Interviewer: The target is a fibronectin type III domain-containing protein from Microbacteriaceae: MGLTAETGGGSGEVLLRWTQNPEPDVVSYIVLRATTPGGSLTQIGTVSRLEVTQFQYVPFVDSQATVAYYRVRAVDSAGQEGPKSTEVCGAAPGFSC

The starting antibody Fv, numbered sequentially along each chain, is: VH: EVQLVQSGAEVKKPGESLKISCKGSGYWFTYYLISWVRQMPGKGLEWMGFIFPEESVTNYAPSFQGQVTISADKSISTAYLQWSSLKASDTAMYYCARQASGNSGNGLDSWGQGTLVTVSS VL: DIQMTQSPSSLSASVGDRVTITCRASQSILSELAWYQQKPGKAPKLLIYAASSLESGVPSRFSGSGSGTDFTLTISSLQPEDFATYYCQQGFLTPLTFGQGTKVEIK

Folding the sequences together gives this model.
Amino acid sequence: MGLTAETGGGSGEVLLRWTQNPEPDVVSYIVLRATTPGGSLTQIGTVSRLEVTQFQYVPFVDSQATVAYYRVRAVDSAGQEGPKSTEVCGAAPGFSC
Amino acid sequence: EVQLVQSGAEVKKPGESLKISCKGSGYWFTYYLISWVRQMPGKGLEWMGFIFPEESVTNYAPSFQGQVTISADKSISTAYLQWSSLKASDTAMYYCARQASGNSGNGLDSWGQGTLVTVSS
Amino acid sequence: DIQMTQSPSSLSASVGDRVTITCRASQSILSELAWYQQKPGKAPKLLIYAASSLESGVPSRFSGSGSGTDFTLTISSLQPEDFATYYCQQGFLTPLTFGQGTKVEIK
């Protein structure tokens, strides 16, 4: 997956990016967030099929963060969810991991 | 605040070239798609294509493929729409719009003010 | 290509009326539908994203519903500033496509 997180330009922003899965049947991604390392994950959004089919790197903006811990999982055309990525820490402007 | 500011109105003759611009500010330009949308006089909205500036990846609607060029210059946060040879049928309003991918929406959430292009002999 | 068909093409209504506009996709787009408002001489404005999520700053009288192929924009009590043209748009697959628009006029 290659999940990375960068501090965004606006308040509360963490900019996520990962490498698209090579499998042709991946149709979306689920973005997960925890507030502590290894903590309970909440789904904070999905990446649409449009973005999955067009790009090598998949972008996602979390606009409601301070310090957060992210994972991503792929979803196939049958609705099956893949394994969670490794955890990545991201921090909004004014915060640090 | 997110802003998209387009270049000014253009009056052209058939056969002339044109490049119009869309400058983004208030956000990380390369993390979002920029779409171009045509609106012919009295008509609805038509999606022309987009660019993902981070990768310079473009996608065109079939009716616009080969008719226009979409490009971007990341260093100045600007997207472009370009014709090599204008036709009278290119007379329209042209909008640029940003598409977010994130937990605050995936629609065309910020639009430029539009660029009116008039092509007449 | 995914075709988006709006209904009606136009309507006349009075201030205070409940207005319903529908949008049908030629194939499932899950919930990847947006609604826009456009007033004459102005750029479109995003109202609803992800079929039912209200964009920041949009009045709560606007709501969206639906998934799959059938979607609805509702204005619960029409206000003078709501007379405009409304467009749906799918964001599921390229080419992105808009409905033909619904013009809401004062009665």

Designer: All structures and outcomes here are computed predictions, untested by experiment.

Interviewer: Do heavy S101Y and light F92L improve complementarity with the target?

Designer: Yes, predicted binding improves, making this the current lead. Heavy Y101 in CDR-H3 keeps serine's backbone hydrogen bond to target V61 and trades one to P59 for packing against E51, V52 and P59. Light 92 stays marginal. The ring plausibly fills space, though the pose also shifts and neither substitution is isolated.

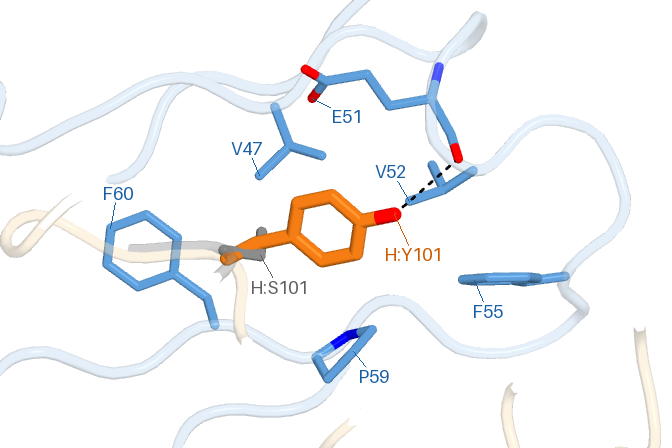
Heavy S101Y, old side chain gray and new orange, with target E51, V52 and P59 in blue. Here and below, any dashes link polar atoms that lie close in one sampled model; only those that persist from model to model count as bonds in the text.

Interviewer: Is the heavy Y31I, G102K variant a weaker or stronger partner?

Designer: Weaker, the predictions suggest. In CDR-H1, isoleucine keeps tyrosine's contact with target L15 but loses R17, while the lysine only grazes the surface. The antibody shifts, gaining light-chain contacts but losing some heavy-chain packing against target F55 and Q56.

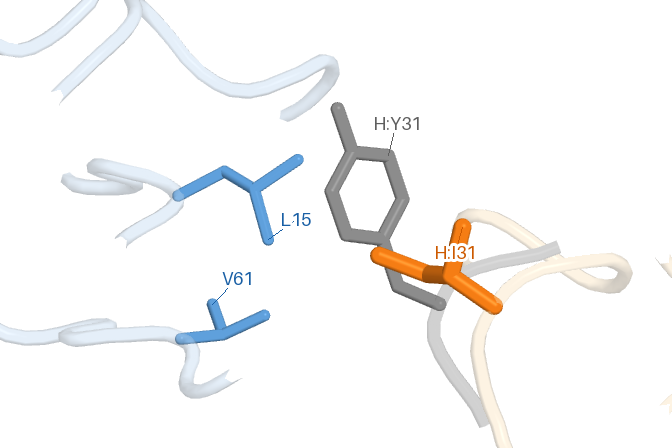
Heavy Y31I near target L15 and V61, with the old binder overlaid on the new pose.

Interviewer: Will the target be bound less tightly after heavy W28Y and N103G?

Designer: Yes, far less tightly, by prediction. Heavy W28 contacts target T7, G8 and L15, and heavy N103 hydrogen-bonds to target V61, D62 and S63. The variant cannot be placed reliably, so I can only infer that glycine sacrifices side-chain bonds and may loosen CDR-H3.

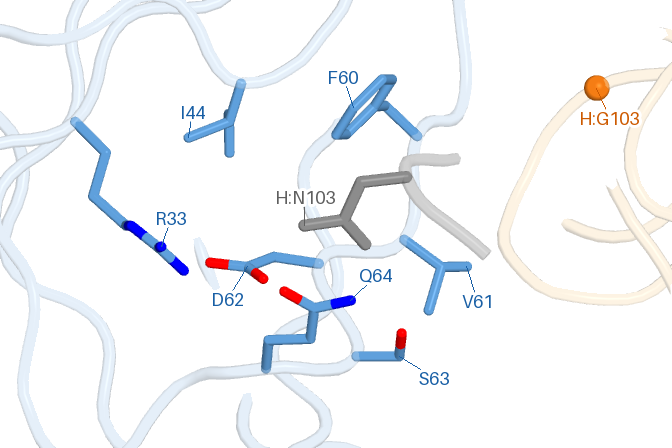
Heavy N103G overlaid on the earlier pose, near target V61, D62 and S63.

Interviewer: Would swapping the current lead for the heavy Y32R, V57P variant improve our hit?

Designer: No, it's a large predicted setback. Arginine only skims target V61, where tyrosine rested, and the CDR-H2 proline meets target V52 instead of Q54 and F55. The pose moves, and heavy E54 loses its salt bridge to target R17.

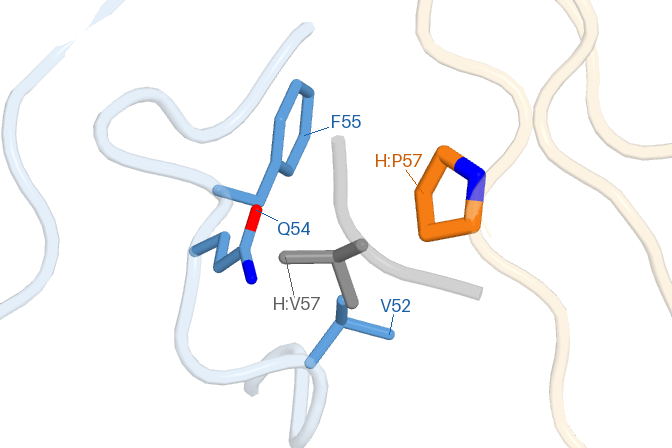
Heavy V57P with target V52, Q54 and F55.

Interviewer: Consider heavy T30R with L33M. Does it raise, lower or preserve binding?

Designer: It lowers predicted binding. Heavy T30 only brushes target R17, but heavy L33 sits against target F55, and neither replacement holds a steady contact. The salt bridge from heavy E54 also goes. Flexible methionine may fit that phenyl ring less well than branched leucine.

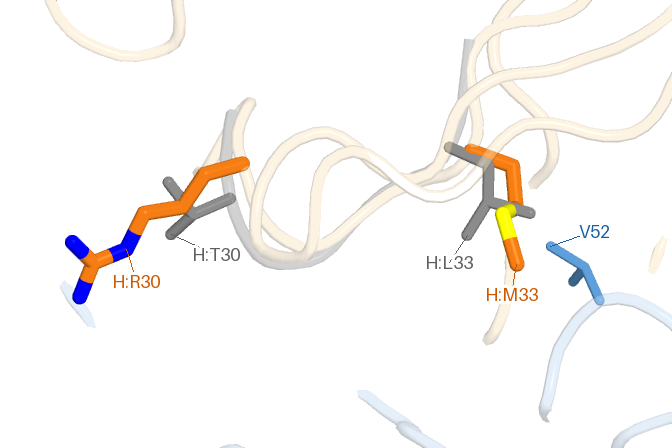
Heavy L33M and T30R with target V52, the old binder overlaid on the new pose.

Interviewer: Do heavy A100K and S104D improve the fit at the interface?

Designer: No, modelled binding worsens greatly. The original CDR-H3 residues make only glancing contact with target V61 and S63, and the variant has no dependable pose. Bulk or charge may disturb the loop, but the contacts don't explain the loss.

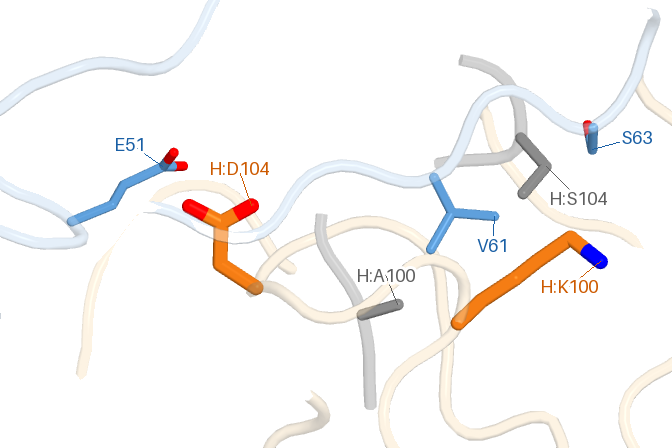
Heavy A100K and S104D overlaid on the earlier pose, near target E51, V61 and S63.

Interviewer: Do heavy T30I and F52L make a weaker or stronger partner?

Designer: A weaker one, as modelled. Isoleucine gives up a faint contact with target R17. In CDR-H2, phenylalanine spans target F55 and P59, whereas leucine reaches only F55, suggesting that a ring bridges them better.

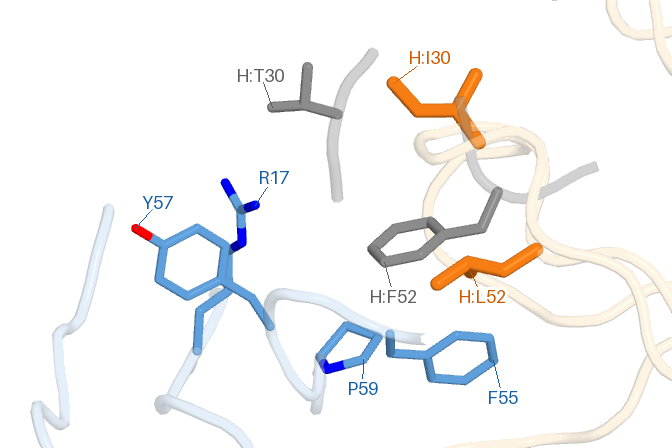
Heavy F52L and T30I with target R17, F55 and P59.

Interviewer: Will the target be held less tightly after heavy W28S and F52Y?

Designer: No, more tightly in the prediction, and this becomes the current lead. Heavy Y52 keeps both ring contacts and adds a hydrogen bond to the target Y57 backbone, as its hydroxyl allows. Heavy S28 still touches target L15 and bonds to the backbone of G9 instead of T7. Heavy Y31 also gains a bond to target E6. Either substitution could be responsible.

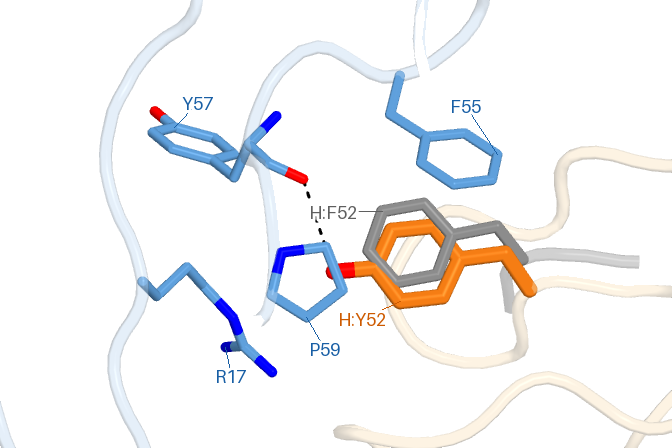
Heavy F52Y with target F55, Y57 and P59.

Interviewer: Would adopting heavy Y32R and light L92Y improve our hit?

Designer: No, that's a computed setback. Arginine turns a hydrogen bond with target E13 into a salt bridge, and light Y92 settles against target L50. Both look attractive locally, but heavy Y31 and Y52 lose their bonds to target E6 and Y57, which may outweigh the gains.

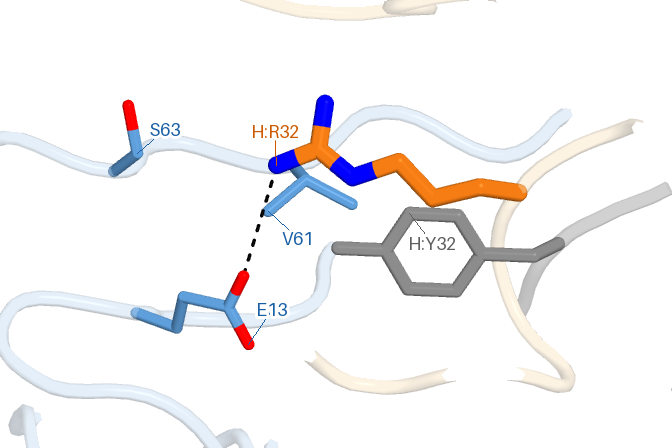
Heavy Y32R with target E13, V61 and S63.

Interviewer: Take heavy Y31D with L33G. Is binding raised, lowered or preserved?

Designer: Sharply lowered, by prediction. Heavy Y31 engages target E6, L15 and R17, and heavy L33 meets target F55. No trustworthy pose emerges for the variant, but aspartate could repel target E6, and glycine has no side chain to bury.

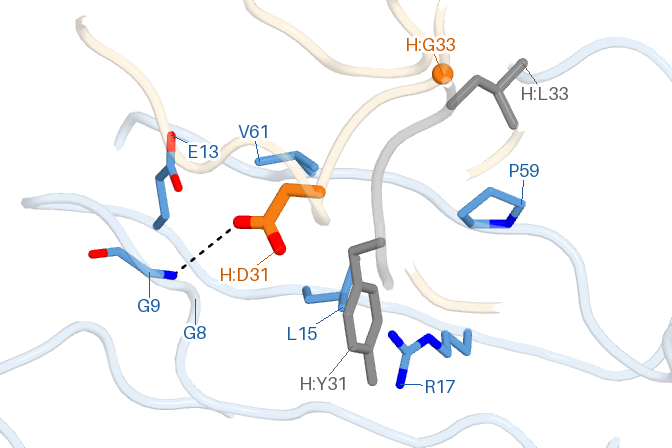
Heavy Y31D and L33G with target L15, R17 and P59.

Interviewer: Do heavy Y52Q and E55K improve complementarity?

Designer: No, predicted binding is much worse. Glutamine keeps target F55 but loses P59 and the Y57 bond. Heavy E55 lies against target F55 and Q56 and bonds to the Q56 and Y57 backbone, while lysine scarcely reaches Q56. Its side chain cannot accept hydrogen bonds, which may matter here.

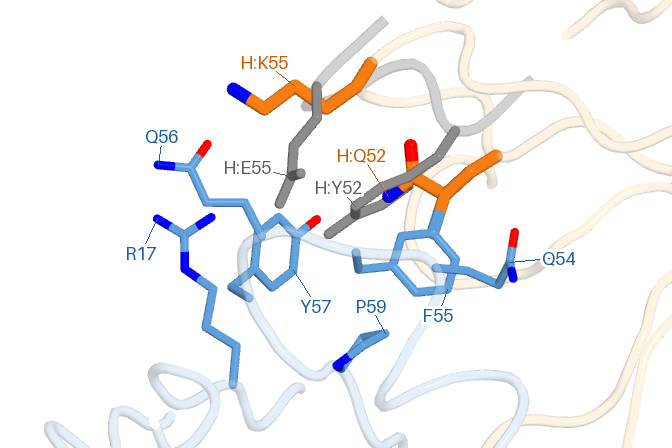
Heavy Y52Q and E55K with target F55, Q56, Y57 and P59.

Interviewer: Is the heavy E54Y, light E32F variant a weaker or stronger partner?

Designer: Stronger, the predictions say, so it becomes the current lead. Heavy Y54 gives up the salt bridge to target R17, but hydrogen-bonds to E6 and R17 and lies against L15 and R17. In CDR-L1, light E32 sat near a like charge, target E51, whereas phenylalanine covers target S28, T46, V47 and S48. Less repulsion and more packing may both help, although heavy Y52 loses its backbone contact with target Y57.

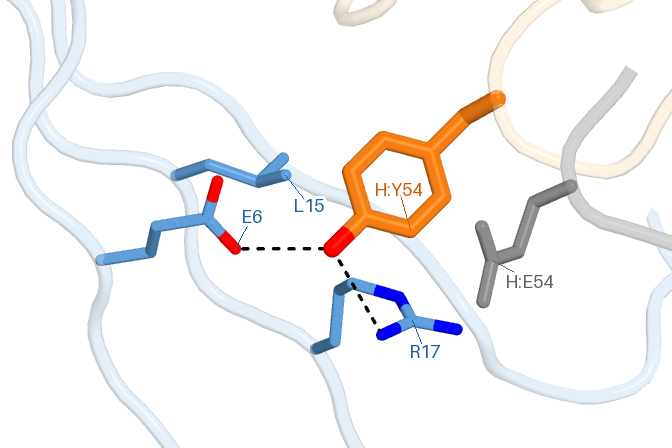
Heavy E54Y with target E6, L15 and R17.

Interviewer: Will the target be bound less tightly after light F32Y and L92W?

Designer: Yes, less tightly, as computed. Tyrosine adds hydrogen bonds to target T46 and S48 but loses S28. Tryptophan reaches target V27 and S48 but drops leucine's backbone bond to E51. Those losses may count, though the contacts don't clearly explain this round.

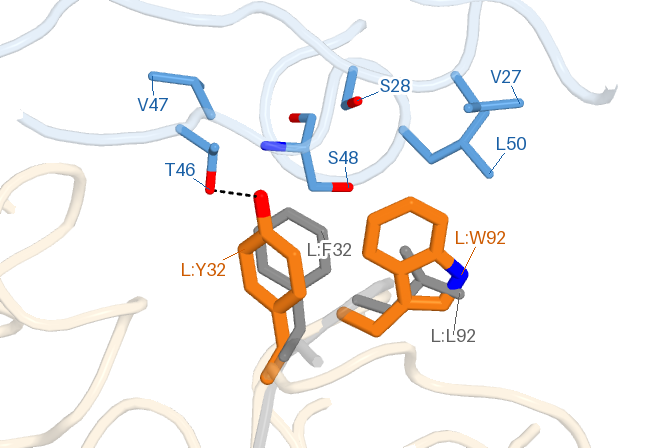
Light F32Y and L92W with target V27, S28, T46 and S48.

Interviewer: Would switching to heavy Y54Q and E55N improve our hit?

Designer: No, a major setback is predicted. Neither amide keeps a stable contact, so the links from these positions to target E6, L15, R17 and F55 through Y57 vanish. The pose shifts, and heavy Y31 and L33 lose contacts too, suggesting that this CDR-H2 pair anchors its surroundings.

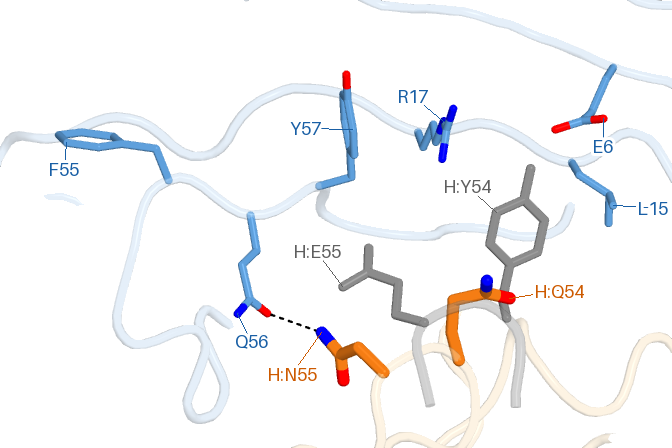
Heavy Y54Q and E55N with target E6, R17, F55 and Q56.

Interviewer: Consider light F32L with L92V. Does it raise, lower or preserve binding?

Designer: It lowers expected binding. Light L32 meets target E51 instead of the patch under the phenyl ring. Light V92 keeps target L50 but loses the backbone bonds to S48 and E51. Hydrophobicity alone seems insufficient without matching shape.

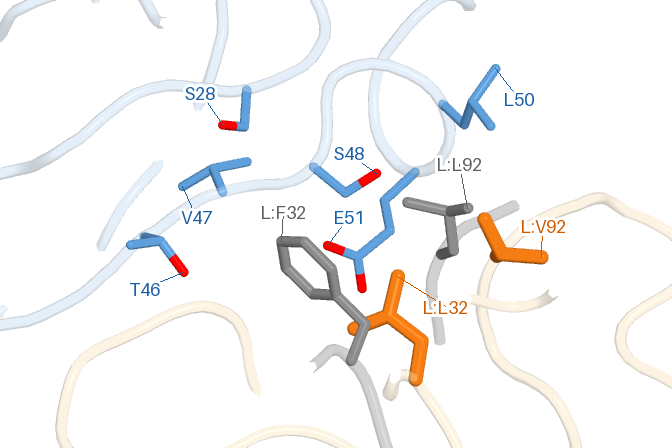
Light F32L and L92V with target S28, S48, L50 and E51.

Interviewer: Which design comes out best overall?

Designer: The one carrying heavy W28S, F52Y, E54Y and S101Y with light E32F and F92L. Its interface is confidently modelled, and its predicted binding is far better than at the start: VH: EVQLVQSGAEVKKPGESLKISCKGSGYSFTYYLISWVRQMPGKGLEWMGFIYPYESVTNYAPSFQGQVTISADKSISTAYLQWSSLKASDTAMYYCARQAYGNSGNGLDSWGQGTLVTVSS VL: DIQMTQSPSSLSASVGDRVTITCRASQSILSFLAWYQQKPGKAPKLLIYAASSLESGVPSRFSGSGSGTDFTLTISSLQPEDFATYYCQQGLLTPLTFGQGTKVEIK

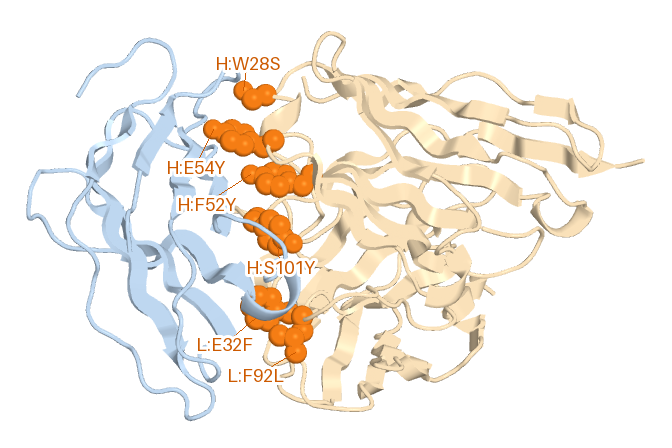
The final complex, target pale blue and binder pale orange, with side chains that differ from the start as orange spheres.

Interviewer: What does this target want from a binder?

Designer: Substitutions came in pairs, so individual preferences are inferences. The predictions favor tyrosines at heavy 31 and 54, combining packing and hydrogen bonds around target E6, L15 and R17. Around target F55, they favor leucine at heavy 33, an aromatic ring at 52, glutamate at 55 and valine at 57. Tyrosines at heavy 32 and 101 hold target V61, while serine suffices at heavy 28. Light F32 and L92 suit the surface around target S48.

They disfavor arginine at heavy 32, new charges or glycine at the CDR-H3 positions tried, stripping rings from the heavy-chain contacts, and probably an acid near target E51. An added hydrogen bond or salt bridge may not pay when existing contacts are lost with it.